# Antibody loops against a MarR family regulator

The target, a DNA-binding MarR family transcriptional regulator from Brevundimonas: MPNFAVTPQDYPGAVPGDFRLRSMDMAAAIQIARASAPAMTLTQLAVFLTIASEEGLRLKDLCARTRESQATISRSVGLLTTTGYRGTRKSGYGLVALLGDLNDGRVRRAALTADGRRLFAEIECAFQ

The starting binder, an antibody Fv numbered sequentially along each chain: VH: QVQLKESGPGLVAPSQSLSITCTVSGLSITSDRMNWVRQPPGKGLEWLGMIDRNGTPSYNSTLKSRLSISKDNSKSQIFLKMNSLQTIDDARYYCVRADYVLLNLDYWGQGTLVTVSA VL: QAVVTQESALTTSPGETVTLTCRSSTGAVTNEHDANWVQEKPDHLFTGLIGATNHRIPGVPARFSGSLIGDKAALTITGAQTEDEAIYFCALRYVNPWVFGGGTKLTVL

Co-folded model of the target and the binder:
């Protein structure tokens, strides 16, 4: 059972970040993402925002954070990178880079590209 | 005009702690990545760490156990603390702004000289 | 630990084109490394020149350009001037965001 207060007076408009008051901001943020990447799925957007909030995660960490399978994360991250998912005729969105570890190039960690940071900054502006 | 100004102790006794403050004017530090870099005398640059827009620090892995980086957005200040200084830590210490989107290391302070002496 | 390697010194003449390079010990340098180039002049004056591989920072003269050449990041000065005599550092982004190269001392004779 959640411990949240659920009455409206417990969530007046005076608290920054009140989720009920921010639903219009969420809609605007989703529209910004769709304008930049019209084919992006909600799963891909969730993965993107997870990477934006904490760069340096391994793919297995992304699985845990998003509660998605390894196959789903591999596909989603692949489409977020510049190379795209294997077998597609289209390059990926170019929003994410997979950086190699210093001692083992097979260990990859996710971070935003310049384009990814630009999109995230636009999304943040939606919450003003 | 954007200015970054480091303020530090100058001299530090061996095994003591270093505290440096970077004060920024002419821009908000809230959204940018603020970096600490040092240059030992006659040597190249060494990246020490940064603090991101969320207040989350990242550190040079070889120095991580001795470093602490924080900021105060309301005062436009970034703080570096380094413990257990030895003479190998003699250097000029710089704060460096990186804009969020391109990560351009565009604004550099003049640096503050730190000497570790007995 | 990644090592970023630059030429230790280069000499050029006014009007000549010179290219400085920046190599990563971990493999090819790509756009994901967000290569930065920084100039150091006397009295510890540091000026950012290039970020994101090829983005000239506002106010930097057009003779400075950044690129990838083969497996390396590169800074090209087209039509070098005597005032370009300086030390040039590259920085590459990894998991521990930045690693600087050792710097290239450029002499313009």
């Amino acid at each position: 059972m959640p411990n949240f207060a659920v009455t409206p007076q417990d969530y007046p408009g005076a608290v920054p970040g009140d989720f009920r008051l921010r639903s219009m901001d969420m809609a605007a943020a989703i529209q910004i993402a769709r304008a930049s990447a019209p084919a992006m799925t909600l799963t891909q957007l969730a993965v993107f925002l997870t990477i934006a909030s904490e760069e340096g995660l391994r793919l297995k960490d992304l699985c845990a954070r998003t509660r998605e399978s390894q196959a789903t994360i591999s596909r989603s991250v692949g489409l977020l990178t510049t190379t795209g998912y294997r077998g597609t005729r289209k390059s990926g969105y170019g929003l994410v880079a997979l950086l190699g570890d210093l001692n083992d190039g097979r260990v990859r960690r996710a971070a935003l590209t310049a384009d990814g940071r630009r999109l995230f900054a636009e999304i943040e502006c939606a919450f003003q | 005009q954007v200015q970054l100004k480091e303020s530090g102790p100058g001299l530090v006794a061996p095994s003591q702690s270093l505290s440096i403050t970077c004060t920024v004017s002419g821009l908000s530090i809230t959204s940018d990545r603020m970096n600490w870099v040092r240059q030992p005398p006659g040597k190249g640059l060494e990246w020490l760490g940064m603090i991101d827009r969320n207040g989350t620090p990242s550190y040079n892995s070889t120095l991580k156990s001795r470093l602490s980086i924080s900021k105060d957005n309301s005062k436009s200040q970034i703080f570096l603390k380094m413990n257990s200084l030895q003479t190998i830590d003699d250097a000029r210490y710089y704060c460096v702004r990186a804009d969020y989107v391109l990560l351009n290391l565009d604004y550099w302070g003049q640096g503050t000289l730190v000497t570790v002496s007995a | 630990q990644a090592v970023v390697t630059q030429e230790s010194a280069l000499t050029t003449s006014p009007g000549e084109t010179v290219t400085l390079t920046c190599r990563s010990s971990t493999g090819a340098v790509t756009n994901e490394h967000d290569a930065n180039w920084v100039q150091e002049k006397p009295d510890h004056l540091f000026t950012g020149l290039i970020g994101a591989t090829n983005h000239r920072i506002p106010g930097v003269p057009a003779r400075f350009s950044g690129s990838l050449i083969g497996d390396k990041a590169a800074l090209t000065i087209t039509g070098a001037q005597t005032e370009d005599e300086a030390i040039y550092f590259c920085a590459l982004r990894y998991v521990n965001p930045w690693v600087f190269g050792g710097g290239t001392k450029l002499t313009v004779l």

All structures and binding outcomes here were predicted from modeled complexes, not measured.

## The site

The site combined a target helix bearing Arg117, Arg118, Phe120, Ala121 and Glu124, a strand-and-loop surface around Ala97, Leu102 and Arg109, and a loop carrying Glu55.

Heavy-chain Tyr100, Val101 and Leu103 lay against the helix, while light-chain Glu32, Tyr94 and Val95 covered the strand-and-loop surface. Salt bridges joined heavy-chain Arg33 and light-chain Arg93 to target Glu55, heavy-chain Arg53 to target Glu124, and light-chain Asp34 to target Arg117.

Each trial was compared with the reference, the best design up to that point.

## Contacts across both chains

Trial 1 combined heavy-chain Arg53→Gly + Leu103→Tyr with light-chain Tyr94→Ala, and modeling suggested far looser binding. No reliable placement on the target emerged. The replaced residues had supplied, respectively, the bridge to target Glu124 and packing on target Arg117 and Leu102. Glycine and alanine probably could not fill those roles, though no single mutation could be blamed.

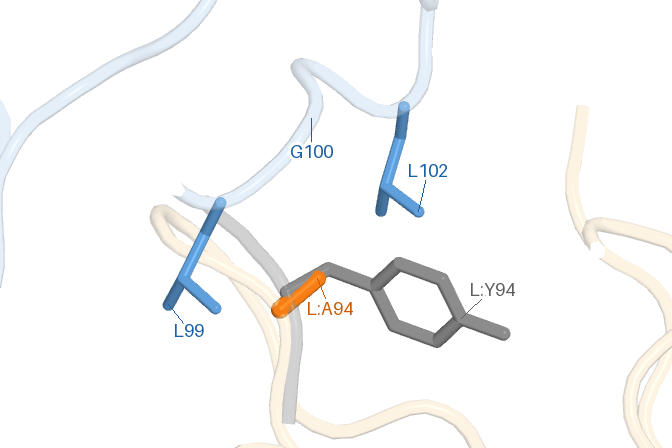
Light-chain Tyr94→Ala, with the old side chain in gray, the new in orange, and target Leu99, Gly100 and Leu102 in blue. Only one of the repeated predictions is pictured each time, with dashes for its possible hydrogen bonds; the text counts only contacts that most of the models share.

Trial 2, heavy-chain Tyr100→Glu + Leu103→Asp with light-chain Val95→Trp, looked like a large downgrade in silico. The binder again lacked a trustworthy position. Acids might seem natural partners for target Arg117, but both replaced residues that had packed against it, and Tyr100 had also covered target Phe120 and Ala121. Burying charge there may have been costly, as may fitting tryptophan where valine had met target Arg109.

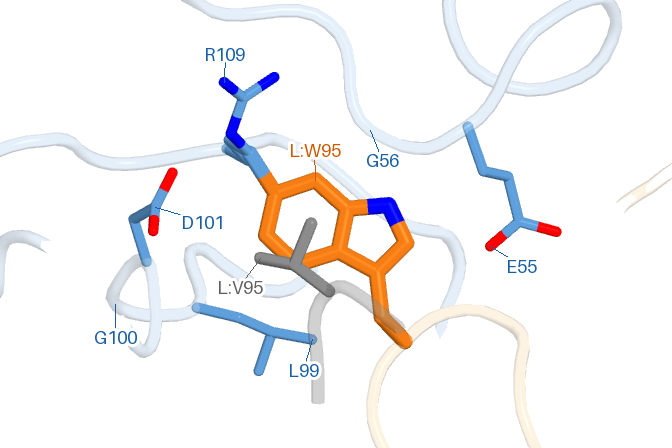
Light-chain Val95→Trp near target Glu55, Leu99 and Arg109.

In trial 3, heavy-chain Asn54→Asp with light-chain Glu32→Ile + Asp34→Ser was expected to weaken the complex greatly. Its geometry was too uncertain to interpret. Previously, Asn54 had grazed target Ser53, Glu32 had rested on target Ala97, and Asp34 had paired with target Arg117. Losing that charge pair was a plausible but unisolated cause.

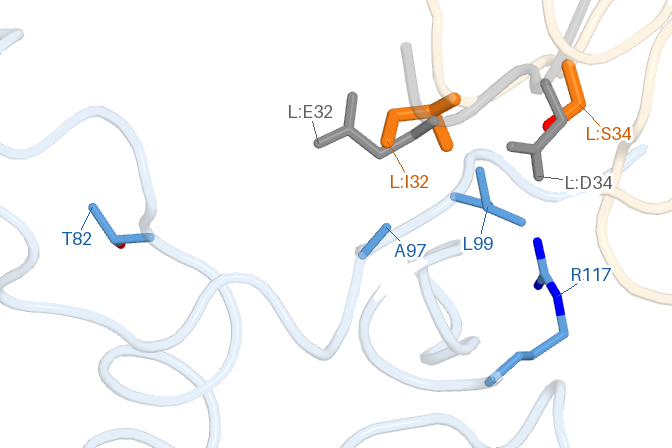
Light-chain Glu32→Ile + Asp34→Ser near target Ala97, Leu99 and Arg117.

## The CDR3 loops and light-chain position 32

Trial 4 introduced heavy-chain Val101→Tyr + Leu102→Lys with light-chain Glu32→Trp, and predicted affinity fell sharply. Both aromatics reached more surface than their predecessors: Tyr101 added packing on target Arg117 and Ala121, and Trp32 on target Leu99 and Thr113. However, heavy-chain Tyr100 came away from target Phe120 and Ala121, and light-chain Arg93 lost target Glu55. The added bulk may have displaced existing contacts, while Lys102 brought positive charge near the helix's arginines.

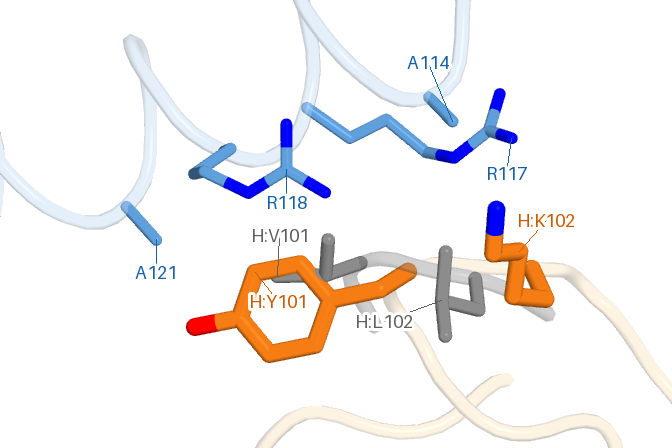
Heavy-chain Val101→Tyr + Leu102→Lys beside target Arg117, Arg118 and Ala121.

With trial 5's heavy-chain Leu102→Asp and light-chain Glu32→Asp + Ile57→Val, the binder was predicted to bind more avidly. Leucine had only skimmed the helix, whereas Asp102 formed a salt bridge with target Arg118, suggesting that this peripheral position suited an acid. Asp32 still packed on target Ala97, and position 57 stayed out of steady contact. Heavy-chain Asn54 also gained a hydrogen bond to the backbone of target Ser53. Credit could not be divided, and all three mutations entered the reference.

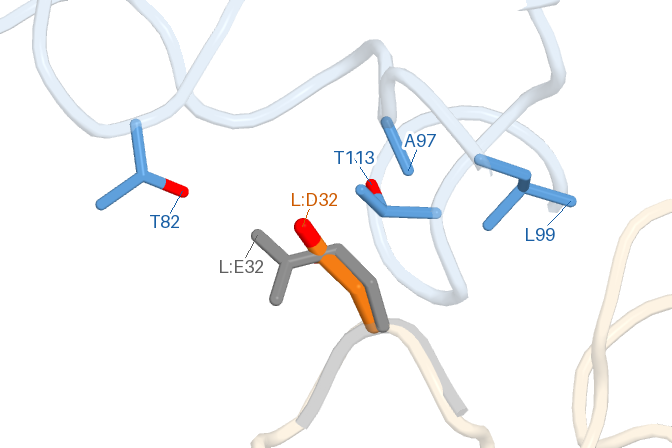
Light-chain Glu32→Asp near target Ala97, Leu99 and Thr113.

In trial 6, heavy-chain Asp99→Glu with light-chain Pro97→Ala tightened the modeled grip. Neither original residue had steadily touched the target. Glu99 still did not, and Ala97 only brushed target Leu102, but framework residue Ser61 of the heavy chain gained a hydrogen bond to target Asn103. The benefit may have come indirectly, through loop shape. Both mutations were carried forward.

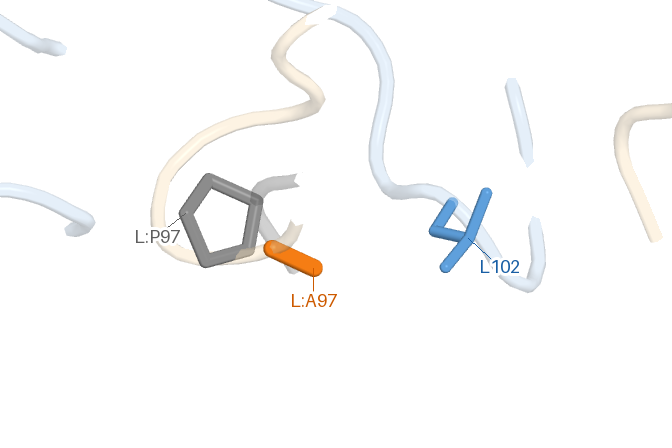
Light-chain Pro97→Ala beside target Leu102.

For trial 7, heavy-chain Asn54→Leu with light-chain Asp32→Glu, the modeled complex suggested looser binding. Leucine packed on target Ser53 but could not reproduce asparagine's hydrogen bond to its backbone. Glu32 retained the reference's packing on target Ala97 and Leu99, while light-chain Val99 lost contact with target Leu102. Either the missing hydrogen bond or the longer acid could have contributed.

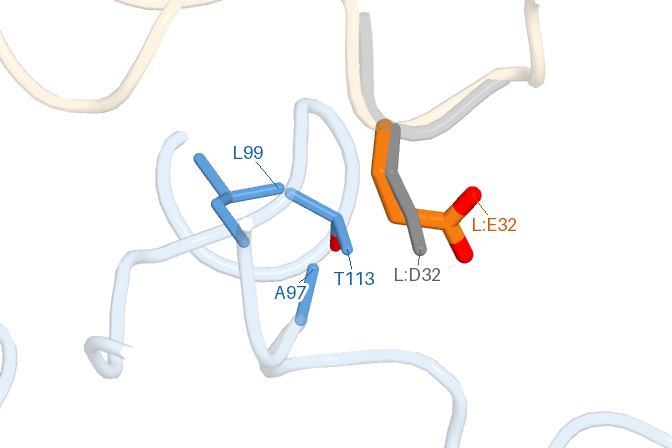
Light-chain Asp32→Glu near target Ala97, Leu99 and Thr113.

## Light-chain loops and heavy-chain CDR1 and CDR2

Trial 8, light-chain Asn31→Arg + Tyr94→Phe, looked like a wash in silico, so the reference stood. Arg31 reached target Asp115, making a salt bridge where asparagine had no stable contact. Exposed bridges often yield little because water already satisfies both charges. Phe94 packed on target Leu102 as tyrosine had.

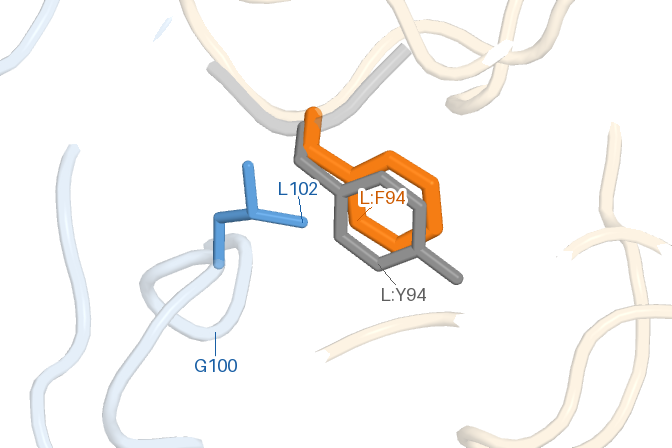
Light-chain Tyr94→Phe beside target Gly100 and Leu102.

In trial 9, heavy-chain Gly55→Ser with light-chain Asn31→Arg was expected to leave the complex about as strong. Neither position held a steady target contact before or after. The bridge to target Asp115 did not recur, suggesting that it was marginal.

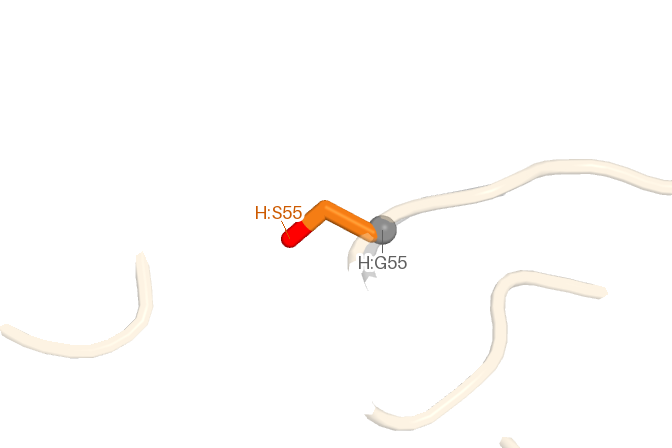
Heavy-chain Gly55→Ser, with no target residue close enough to draw.

Trial 10's light-chain Asp32→Asn + Asp34→Glu + Arg93→Ser variant roughly maintained its predicted affinity and was not adopted. Asn32 kept the packing on target Ala97 and Leu99, and Glu34 kept the bridge to target Arg117. Ser93 gave up arginine's bridge to target Glu55 and hydrogen bond to the target Leu112 backbone, but also removed a positive charge near target Arg117. That relief, with new packing of light-chain Val95 on target Ala111, may have offset the losses.

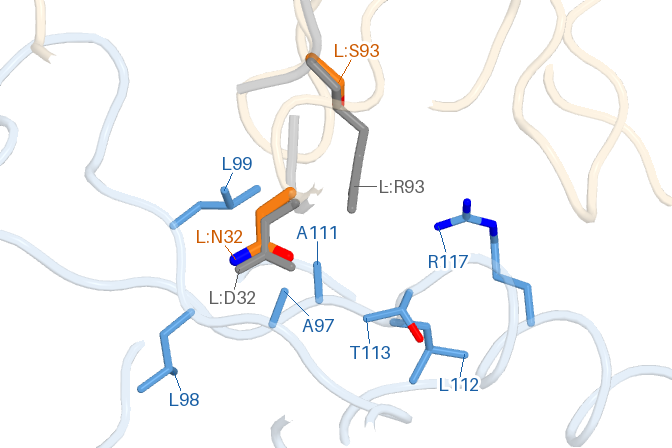
Light-chain Asp32→Asn + Arg93→Ser near target Ala97, Leu99, Leu112 and Arg117.

With trial 11's heavy-chain Arg53→Tyr and light-chain Asp32→Glu, the binder was predicted to bind less avidly. Tyr53 traded the bridge to target Glu124 for packing on target Phe120 and a hydrogen bond to the target Ala52 backbone. Heavy-chain Asp52 now sat near the like charge of target Glu55, and heavy-chain Ser61 lost target Asn103. Poorer charge matching was a plausible cause. Glu32 kept its contacts but, having also featured in trial 7, could not be cleared.

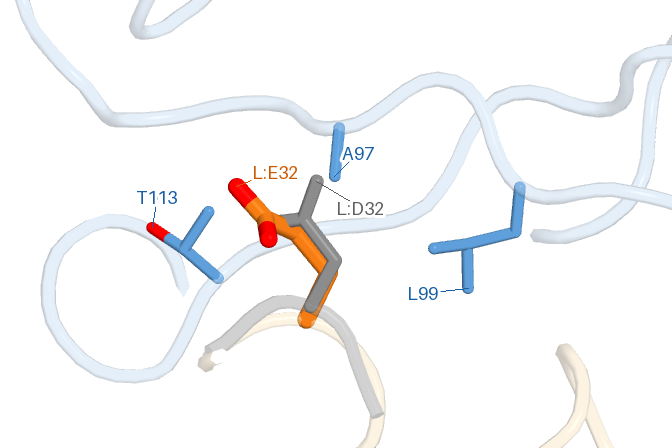
Light-chain Asp32→Glu, with target Ala97, Leu99 and Thr113.

In trial 12, heavy-chain Met34→Trp with light-chain Asn31→Arg + Tyr94→Phe neither tightened nor loosened the modeled grip appreciably. Trp34 and Arg31, like their predecessors, made no lasting target contact, and Phe94 stayed on target Leu102. Light-chain Arg93 lost its bridge to target Glu55, again suggesting that this pairing was dispensable.

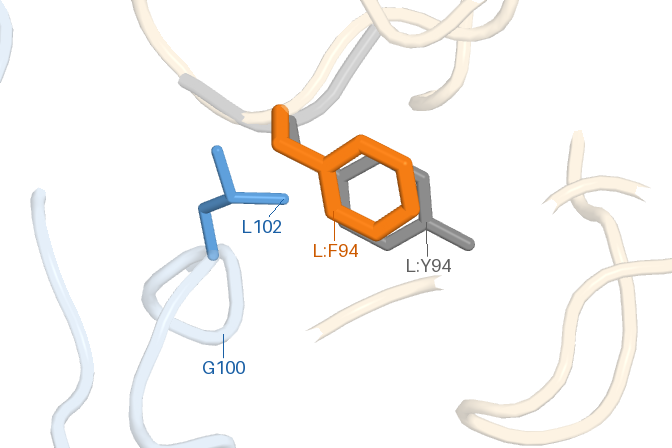
Light-chain Tyr94→Phe, with target Gly100 and Leu102.

For trial 13, heavy-chain Gly55→Ser with light-chain Tyr94→Phe, the modeled complex suggested essentially unchanged binding. Position 55 remained out of contact, and the ring at 94 still met target Leu102. Across these phenylalanine variants, tyrosine's hydroxyl appeared unnecessary.

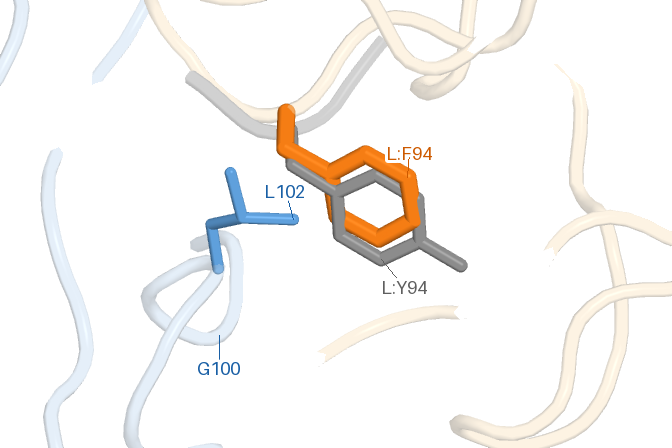
Light-chain Tyr94→Phe next to target Gly100 and Leu102.

## Packing on the helix and strands

Trial 14, heavy-chain Tyr100→Phe with light-chain Val95→Thr, looked like a downgrade in silico. Phe100 preserved the backbone hydrogen bond to target Arg117 and the packing along the helix. Thr95 only grazed target Leu99 and Arg109, where valine had packed. Replacing a methyl with a hydroxyl probably suited that contact poorly, although a role for tyrosine's hydroxyl was not excluded.

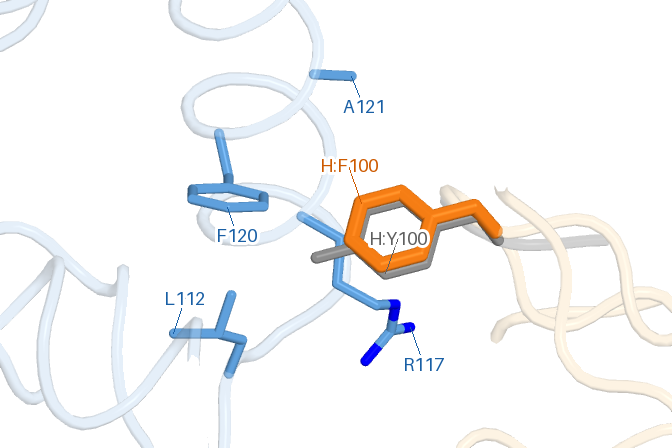
Heavy-chain Tyr100→Phe against target Arg117, Phe120 and Ala121.

In trial 15, heavy-chain Asn54→Phe + Val101→Asp was expected to weaken the complex greatly. Phe54 exchanged the hydrogen bond to target Ser53 for packing on target Phe120. Asp101 lost valine's backbone hydrogen bond to target Arg117 and its packing on target Arg118, without forming a salt bridge. Heavy-chain Tyr100 also slipped off target Ala121. Nearby arginines apparently did not make this packing position suitable for an acid.

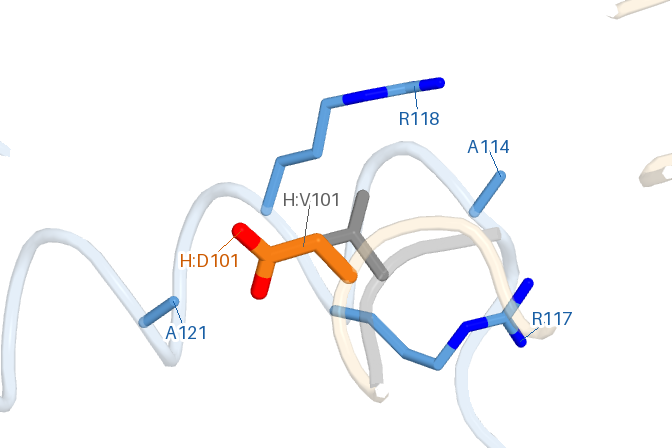
Heavy-chain Val101→Asp beside target Ala114, Arg117, Arg118 and Ala121.

## What this target wants

The best design came from trial 6 and carried heavy-chain Asp99→Glu + Leu102→Asp with light-chain Glu32→Asp + Ile57→Val + Pro97→Ala. It was predicted to bind far better than the starting Fv, with a confidently modeled interface.

Its sequence: VH: QVQLKESGPGLVAPSQSLSITCTVSGLSITSDRMNWVRQPPGKGLEWLGMIDRNGTPSYNSTLKSRLSISKDNSKSQIFLKMNSLQTIDDARYYCVRAEYVDLNLDYWGQGTLVTVSA VL: QAVVTQESALTTSPGETVTLTCRSSTGAVTNDHDANWVQEKPDHLFTGLIGATNHRVPGVPARFSGSLIGDKAALTITGAQTEDEAIYFCALRYVNAWVFGGGTKLTVL

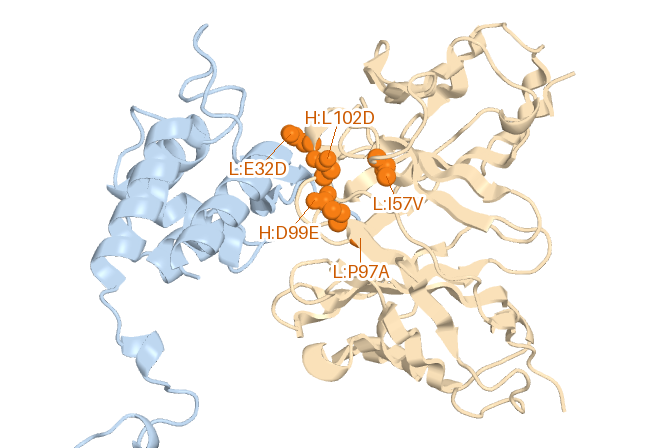
The whole final complex, with the target pale blue, the binder pale orange, and side chains that differ from the start as orange spheres.

The predictions favored an interface centered on target Arg117, with an aromatic ring at heavy-chain 100, aliphatic side chains at heavy-chain 101 and 103, and an acid at light-chain 34. Aspartate at heavy-chain 102 belonged to a favored combination, although its bridge to target Arg118 was not among the final model's contacts.

Around that center, they favored heavy-chain Arg53 facing target Glu124 and heavy-chain Asn54 bonding to the target Ser53 backbone. Heavy-chain Arg33 and Ser61 also held polar contacts but were never mutated. On the strand-and-loop surface, the light chain did best with a short polar residue at 32, tyrosine or phenylalanine at 94, and valine at 95.

The predictions disfavored combinations that put acids in the heavy-chain packing positions, added bulk at heavy-chain 101 or light-chain 32 and 95, or replaced heavy-chain Arg53 or Asn54. Because mutations always came in groups, these preferences remained inferences.